User: The target is an ABM domain-containing protein from Agaricales. Where does my antibody Fv sit on it?

Target: MGGFEDVPAQTKSGRVITVATLKINPGKEAYFEELITTTKNHALSDKEPGTFTYRTTRVLDKNGKPTGEYIIFEEYAGKAGFQEHAAQPPLQAIMAEKDVIASINLEFADEF

Starting Fv: VH: EVQLQESGPGLVKPSETLSLTCTVSGDSSSANHRNWIRQPPGRALEWMGYILHSGSTYYSLSLRSRITISRDTSKNQYSLRLSSVTAADTAMYYCALLVVTIRAMDYWGQGTTVTVSS VL: DIVLTQSPSSLSASVGDRVTITCRASESSSEFFVPIHHWFQQKPGKAPKLLIYLTDRLESGVPSRFSGSGSGTDFTLTISSLQPEDFATYYCQQVYGNLVTFGQGTKLEIK

Predicted starting complex, target first:
Amino acid sequence: MGGFEDVPAQTKSGRVITVATLKINPGKEAYFEELITTTKNHALSDKEPGTFTYRTTRVLDKNGKPTGEYIIFEEYAGKAGFQEHAAQPPLQAIMAEKDVIASINLEFADEF
Amino acid sequence: EVQLQESGPGLVKPSETLSLTCTVSGDSSSANHRNWIRQPPGRALEWMGYILHSGSTYYSLSLRSRITISRDTSKNQYSLRLSSVTAADTAMYYCALLVVTIRAMDYWGQGTTVTVSS
Amino acid sequence: DIVLTQSPSSLSASVGDRVTITCRASESSSEFFVPIHHWFQQKPGKAPKLLIYLTDRLESGVPSRFSGSGSGTDFTLTISSLQPEDFATYYCQQVYGNLVTFGQGTKLEIK
Repeated sequence: MGGFEDVPAQTKSGRVITVATLKINPGKEAYFEELITTTKNHALSDKEPGTFTYRTTRVLDKNGKPTGEYIIFEEYAGKAGFQEHAAQPPLQAIMAEKDVIASINLEFADEF
Repeated sequence: EVQLQESGPGLVKPSETLSLTCTVSGDSSSANHRNWIRQPPGRALEWMGYILHSGSTYYSLSLRSRITISRDTSKNQYSLRLSSVTAADTAMYYCALLVVTIRAMDYWGQGTTVTVSS
Repeated sequence: DIVLTQSPSSLSASVGDRVTITCRASESSSEFFVPIHHWFQQKPGKAPKLLIYLTDRLESGVPSRFSGSGSGTDFTLTISSLQPEDFATYYCQQVYGNLVTFGQGTKLEIK
């Protein structure tokens, strides 16, 4: 499991790109989509000036049907922007849910 | 407008179960956490626990062995049961919503007094 | 378990005074969770009312004489010029993951 402490201190672009892959427990997808949409709207508001990108996506199978997995594409003003986002109430509420998210993987990337 | 109202018996005998219901009305997010808080006379507020939209419950350590919070989504209600009550459970009981966008209890019921007495 | 200790437990003050109430949280750490702090006002016979959320943000309808500040484990509520309607009990609160904790309260009385 990728941890929040693994966020890079520096990147060549000056921004931190985060790709979060989430598997949601069966039957909890609609509730998760409500929670992550609240998080997205907050992240893209003037309350999070260090968040530049927050795109919520459903993973599709070969037939174009949702799998119950999600990828969230995120972009922040460096490590500080990521840490400020992680501390915000909507995300804290998602992380407090024990029976919604089955697994989370975080990848950190630098745009070239 | 979001409104909460506590209801239930105001008098409970020792060793029995305290049972209260909170009716939630108005436009509220399904994600807001549904809490119970109590306050013994002249004492501090004590958080008891909450229930999530998912049905998951979280309780204070001191009450965990005696408390059950449940919800009835068809009636916009959630309930508190506290077993094996004593005089120490005499208090004002509040229901409250913790609003997830700020993680703060912005909406409270007016409270209902429960007295534990023979 | 999280412990919130308010100081003072009670206070007598006059209209026009500047009042400061402090809240100290026990230290905690988590991979994911960050402690979130709020202040509530409670008048006799009434439910608590949210005053300050997220450490320093005024709730709608709260007079600007109220302010909050803090970092780490130390948080303060300040009333810049006390008014007669401000005599009440004040509670700090922490939300940390799935846990909610209230401080023991500070009773503010008229002198």

Advisor: On a mostly helical surface, around target Tyr31 and Glu34 and from Ala87 to Asp99. All structures and binding effects here are computed, not measured, and may be mistaken. HC and LC mark the antibody's heavy and light chains, each numbered sequentially. Every trial is compared with the reference, the best design so far.

User: Briefly: phenylalanine in place of HC Arg103, histidine in place of LC Phe33, and binding?

Advisor: They greatly impair predicted binding. HC Arg103 lies against target Pro89, Gln92 and Ala93, and LC Phe33 against target Met95 and Ala96. The variant has no reliable placement, and neither substitution can be singled out.

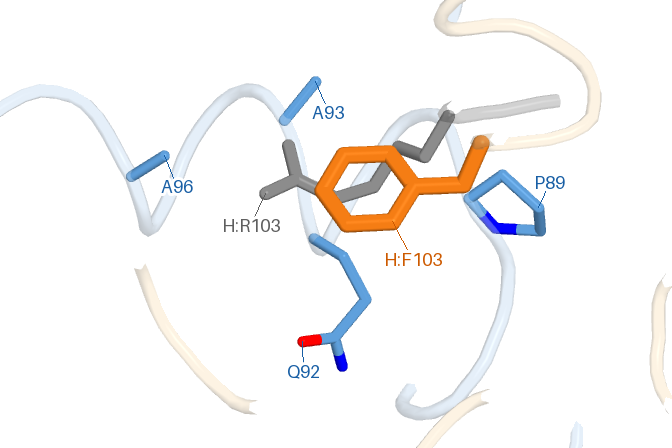
Phenylalanine (orange) in place of HC Arg103 (gray), with target Pro89, Gln92, Ala93 and Ala96 (blue). In every panel, a dashed line is a polar contact in that particular model; a bond that most other predictions lack is treated as absent in the text.

User: Should phenylalanine in place of LC Ile36 be avoided?

Advisor: In this reference, yes: predicted binding drops sharply. The isoleucine rests on target Pro89 and Gln92. With phenylalanine the binding arrangement is uncertain, so contacts offer no explanation.

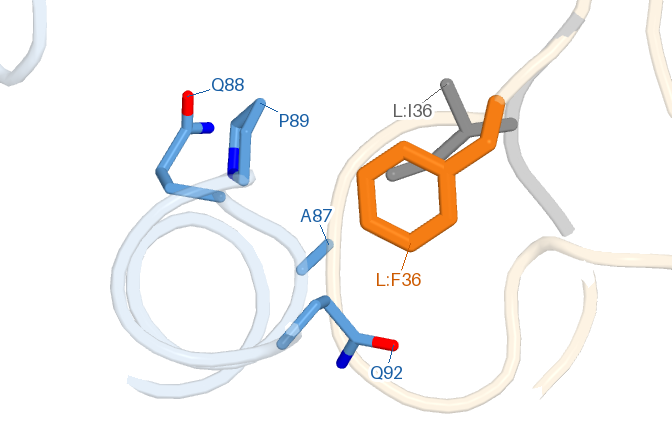
Phenylalanine in place of LC Ile36, overlaid on the reference pose, with target Ala87, Gln88, Pro89 and Gln92.

User: Before I order asparagine in place of HC Val100, does it hurt binding?

Advisor: No, it is predicted to help, and this becomes the reference. Valine sits against target Ala93, while asparagine only grazes target Leu35, Thr38, Pro89, Pro90 and Ala93. Such light contacts don't explain the gain.

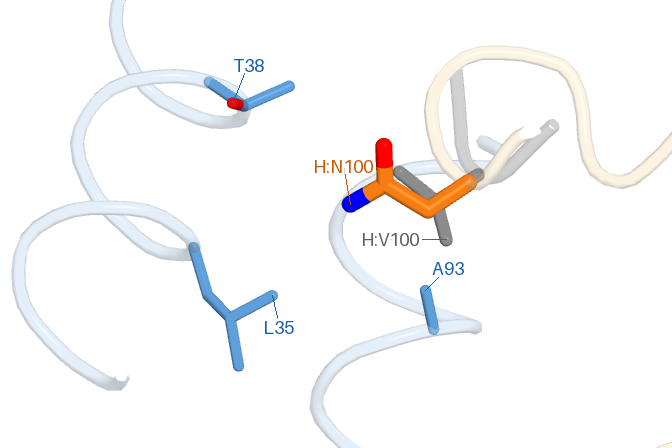
Asparagine in place of HC Val100, with target Leu35, Thr38 and Ala93.

User: Gain, loss or no change from threonine in place of HC Ser56?

Advisor: A predicted loss. Serine fits against target Lys98, whereas threonine merely brushes it and Asp99. The added methyl may hinder a close approach.

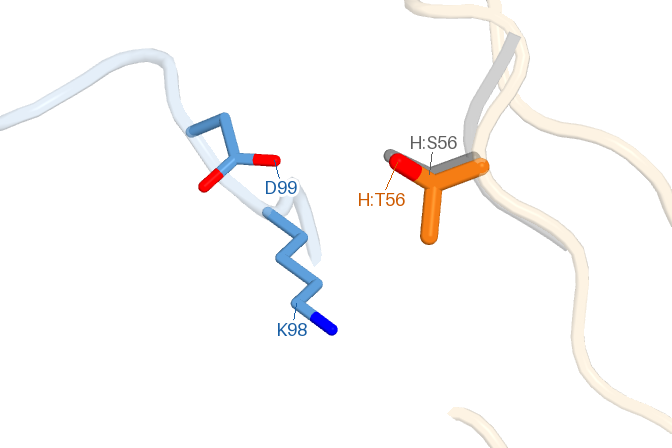
Threonine in place of HC Ser56, with target Lys98 and Asp99.

User: Would tryptophan in place of LC Gly97 hurt how this binder sticks?

Advisor: Yes, it's predicted to hurt badly. Glycine just reaches target Ala96, and the variant cannot be placed with confidence. The loop may need glycine's smallness or backbone freedom.

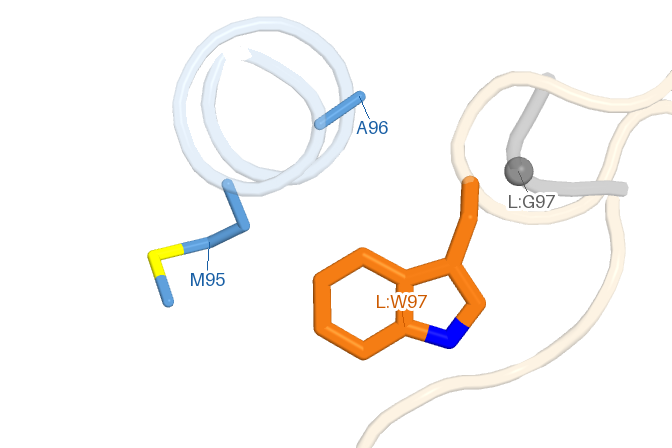
Tryptophan in place of LC Gly97, with target Met95 and Ala96.

User: Briefly: valine in place of HC Ala31 and binding?

Advisor: It improves predicted binding and joins the reference. Alanine skims target Tyr31, Glu34 and Leu35; valine settles against the last two. Its extra methyl groups probably fill spare room.

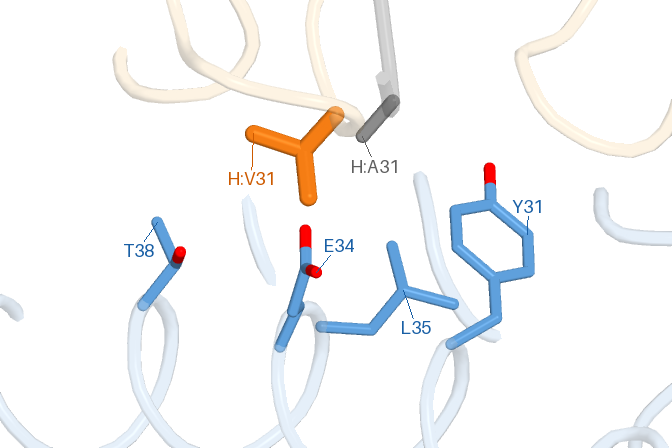
Valine in place of HC Ala31, with target Tyr31, Glu34, Leu35 and Thr38.

User: Should I avoid phenylalanine in place of LC Ile36 together with glutamate in place of LC Arg57?

Advisor: No, the pair boosts predicted binding, and both enter the reference. Phenylalanine keeps isoleucine's contacts with target Pro89 and Gln92, though HC Arg103 loses the latter. LC Arg57 grazes target Lys47, while glutamate makes no lasting contact, so charge repulsion may ease. Phenylalanine alone fares poorly in the starting design, but the HC also differs now, so neither substitution earns sole credit.

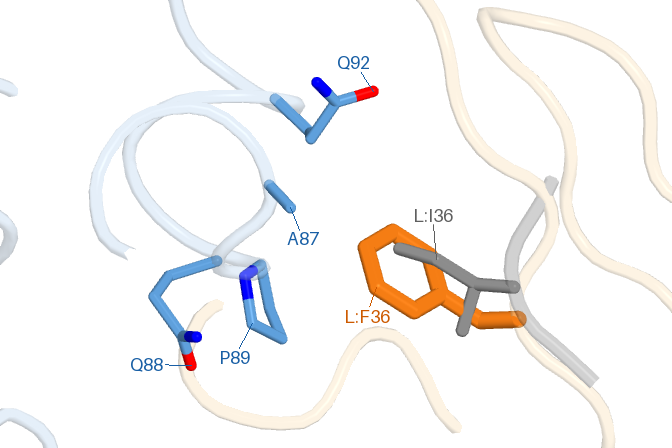
Phenylalanine in place of LC Ile36, with target Ala87, Gln88, Pro89 and Gln92.

User: Before I order leucine in place of HC His53 with asparagine in place of LC Glu31, do they hurt?

Advisor: Yes, predicted binding suffers greatly. Leucine loses histidine's contact with target Tyr31; HC Ser30 loses that contact too, plus its backbone hydrogen bond to target Glu34. Asparagine, making no stable contact, removes a like charge near target Glu5, but any relief is evidently outweighed.

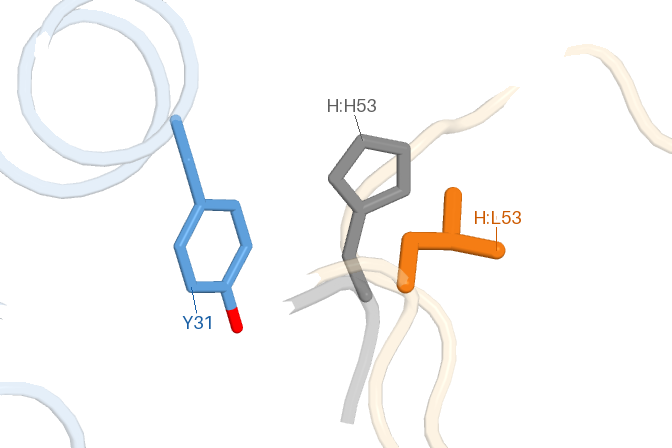
Leucine in place of HC His53, with target Tyr31.

User: Gain, loss or no change from threonine in place of LC Leu99?

Advisor: Essentially no predicted change, so the reference stands. Neither side chain consistently meets the target, which may explain the tolerance, although HC Ser30 loses its backbone hydrogen bond to target Glu34.

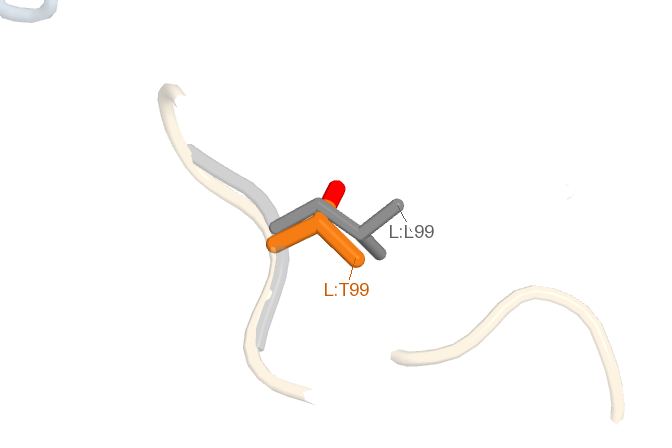
Threonine in place of LC Leu99, with no target residue near enough to draw.

User: Would proline in place of HC Arg103 plus phenylalanine in place of LC Val34 hurt binding?

Advisor: Yes, they're predicted to hurt severely. Proline keeps arginine's contact with target Pro89 but not Ala93. Phenylalanine preserves valine's packing against target Ala87 and Gln92, and its backbone hydrogen bond to the latter. Proline may distort the HC loop, but its effect isn't isolated.

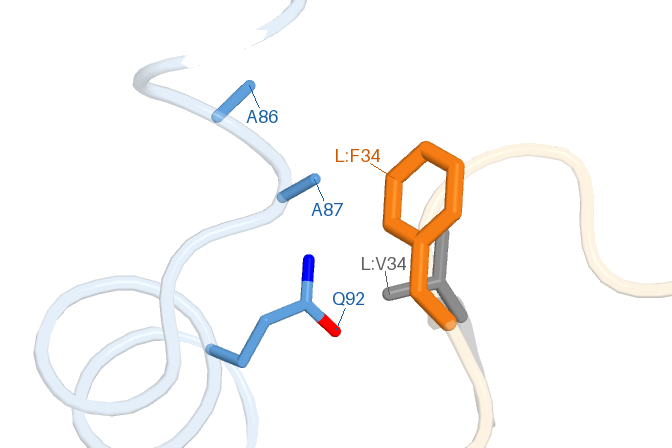
Phenylalanine in place of LC Val34, with target Ala86, Ala87 and Gln92.

User: Briefly: leucine in place of LC Phe36, aspartate in place of LC Asn98, and binding?

Advisor: They strongly impair modelled binding. Leucine retains target Pro89 but loses Gln92. Aspartate forms a salt bridge with target Lys98, giving up asparagine's packing against target Ala96 and hydrogen bond to its backbone. The new charge pair apparently cannot repay the combined losses.

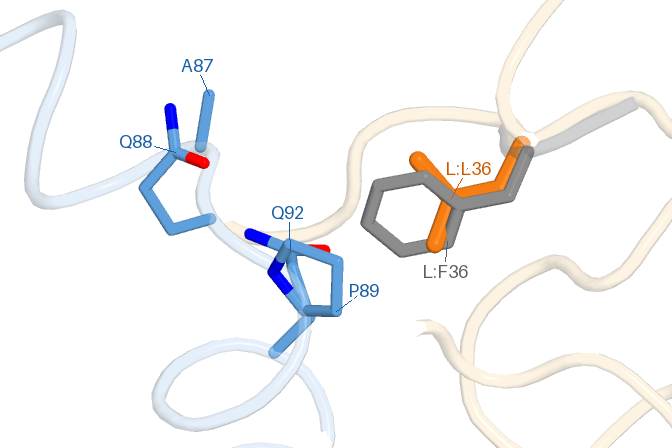
Leucine in place of LC Phe36, with target Ala87, Gln88, Pro89 and Gln92.

User: Should tryptophan in place of HC Ser30 be avoided?

Advisor: Not necessarily; it's predicted to be neutral, and the reference stays. Serine's packing against target Tyr31 and hydrogen bonds to target Glu34 give way to a backbone hydrogen bond to that tyrosine. HC Ser54 leaves the tyrosine, while HC His33 gains a hydrogen bond to target Glu97. These changes may cancel.

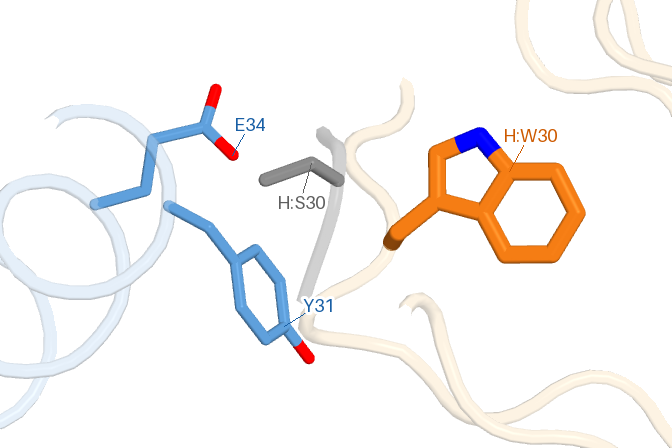
Tryptophan in place of HC Ser30, with target Tyr31 and Glu34.

User: Before I order leucine in place of HC His53 alone, does it hurt?

Advisor: Yes, predicted binding suffers heavily. Its contact with target Tyr31 disappears and the antibody shifts. HC Ser30 loses that tyrosine and its backbone bond to target Glu34, and HC Leu52 leaves target Glu97. Histidine's flat, polar ring seems to anchor this region.

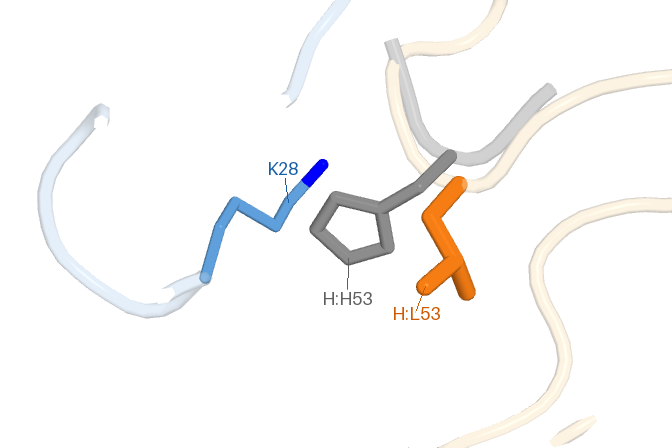
Leucine in place of HC His53, with the reference overlaid on the variant's pose and target Lys28 drawn.

User: Gain, loss or no change from tyrosine in place of HC Thr101 with glutamine in place of LC Val34?

Advisor: A large predicted loss. Threonine skims target Thr38, His42, Pro89 and Pro90; tyrosine presses on the first. Glutamine keeps valine's contacts. Elsewhere, HC Ser30 and HC Leu52 lose target Tyr31 and Glu97 respectively. Tyrosine's bulk might displace the HC, but either substitution could be responsible.

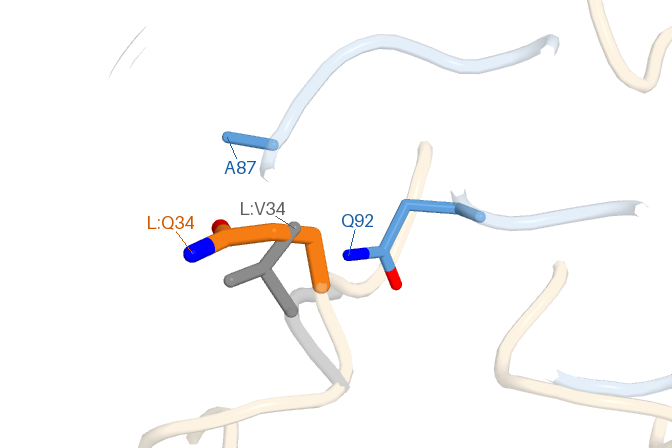
Glutamine in place of LC Val34, with target Ala87 and Gln92.

User: Would tyrosine in place of HC Ile102 hurt how it sticks?

Advisor: Yes, it's expected to hurt. Both residues only brush target Pro89. HC Asn100 gains packing against target Ala93 while HC Ser30 loses target Tyr31, leaving the cause unclear.

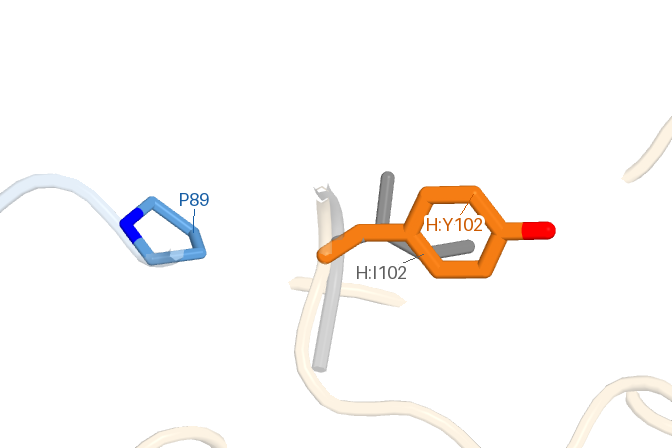
Tyrosine in place of HC Ile102, with target Pro89.

User: Briefly: valine in place of LC Phe33 and binding?

Advisor: It impairs predicted binding. Phenylalanine covers target Met95 and Ala96, whereas valine hardly reaches target Gln92 and Met95. LC Phe32 also loses that methionine, and HC Ser56 its hydrogen bond to target Asp99. Valine is probably too short for this hydrophobic patch.

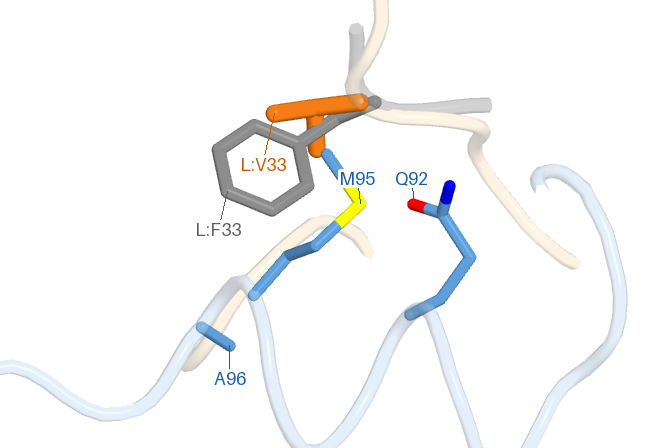
Valine in place of LC Phe33, with target Gln92, Met95 and Ala96.

User: Which design is best overall?

Advisor: The one carrying HC Val31, HC Asn100, LC Phe36 and LC Glu57. It is predicted to bind far better than the start, with a confidently modelled interface in which HC Asn100 rests on target Pro90.

Final Fv: VH: EVQLQESGPGLVKPSETLSLTCTVSGDSSSVNHRNWIRQPPGRALEWMGYILHSGSTYYSLSLRSRITISRDTSKNQYSLRLSSVTAADTAMYYCALLVNTIRAMDYWGQGTTVTVSS VL: DIVLTQSPSSLSASVGDRVTITCRASESSSEFFVPFHHWFQQKPGKAPKLLIYLTDELESGVPSRFSGSGSGTDFTLTISSLQPEDFATYYCQQVYGNLVTFGQGTKLEIK

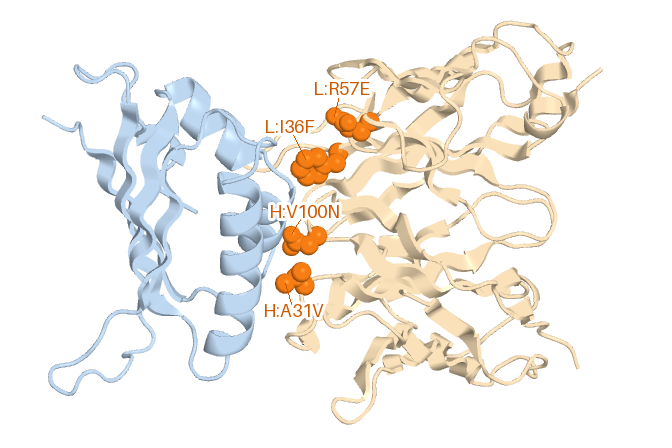
The final complex, with the target pale blue, the antibody pale orange and substituted side chains as orange spheres.

User: What does this target want from a binder?

Advisor: The predictions favor hydrophobic cover from target Ala87 to Ala96: aromatic LC Phe32 and Phe33 over target Met95, LC Val34 by target Gln92 and, alongside the other retained substitutions, LC Phe36 by target Pro89. Near target Tyr31, Glu34 and Leu35, they favor the ring of HC His53 and compact, nonpolar HC Val31. Polar side chains complete the interface: HC Asn100 on target Pro90, long HC Arg103 across target Pro89 and Ala93, and LC Asn98, HC Tyr58 and small HC Ser56 hydrogen-bonding to target Ala96, Lys98 and Asp99 respectively.

They disfavor swapping HC His53 or LC Phe33 for aliphatic residues, branching at HC Ser56, and large aromatics at LC Gly97 or HC Ile102. Replacing HC Arg103, LC Val34 or LC Asn98 looks risky too, though that evidence comes only from paired substitutions.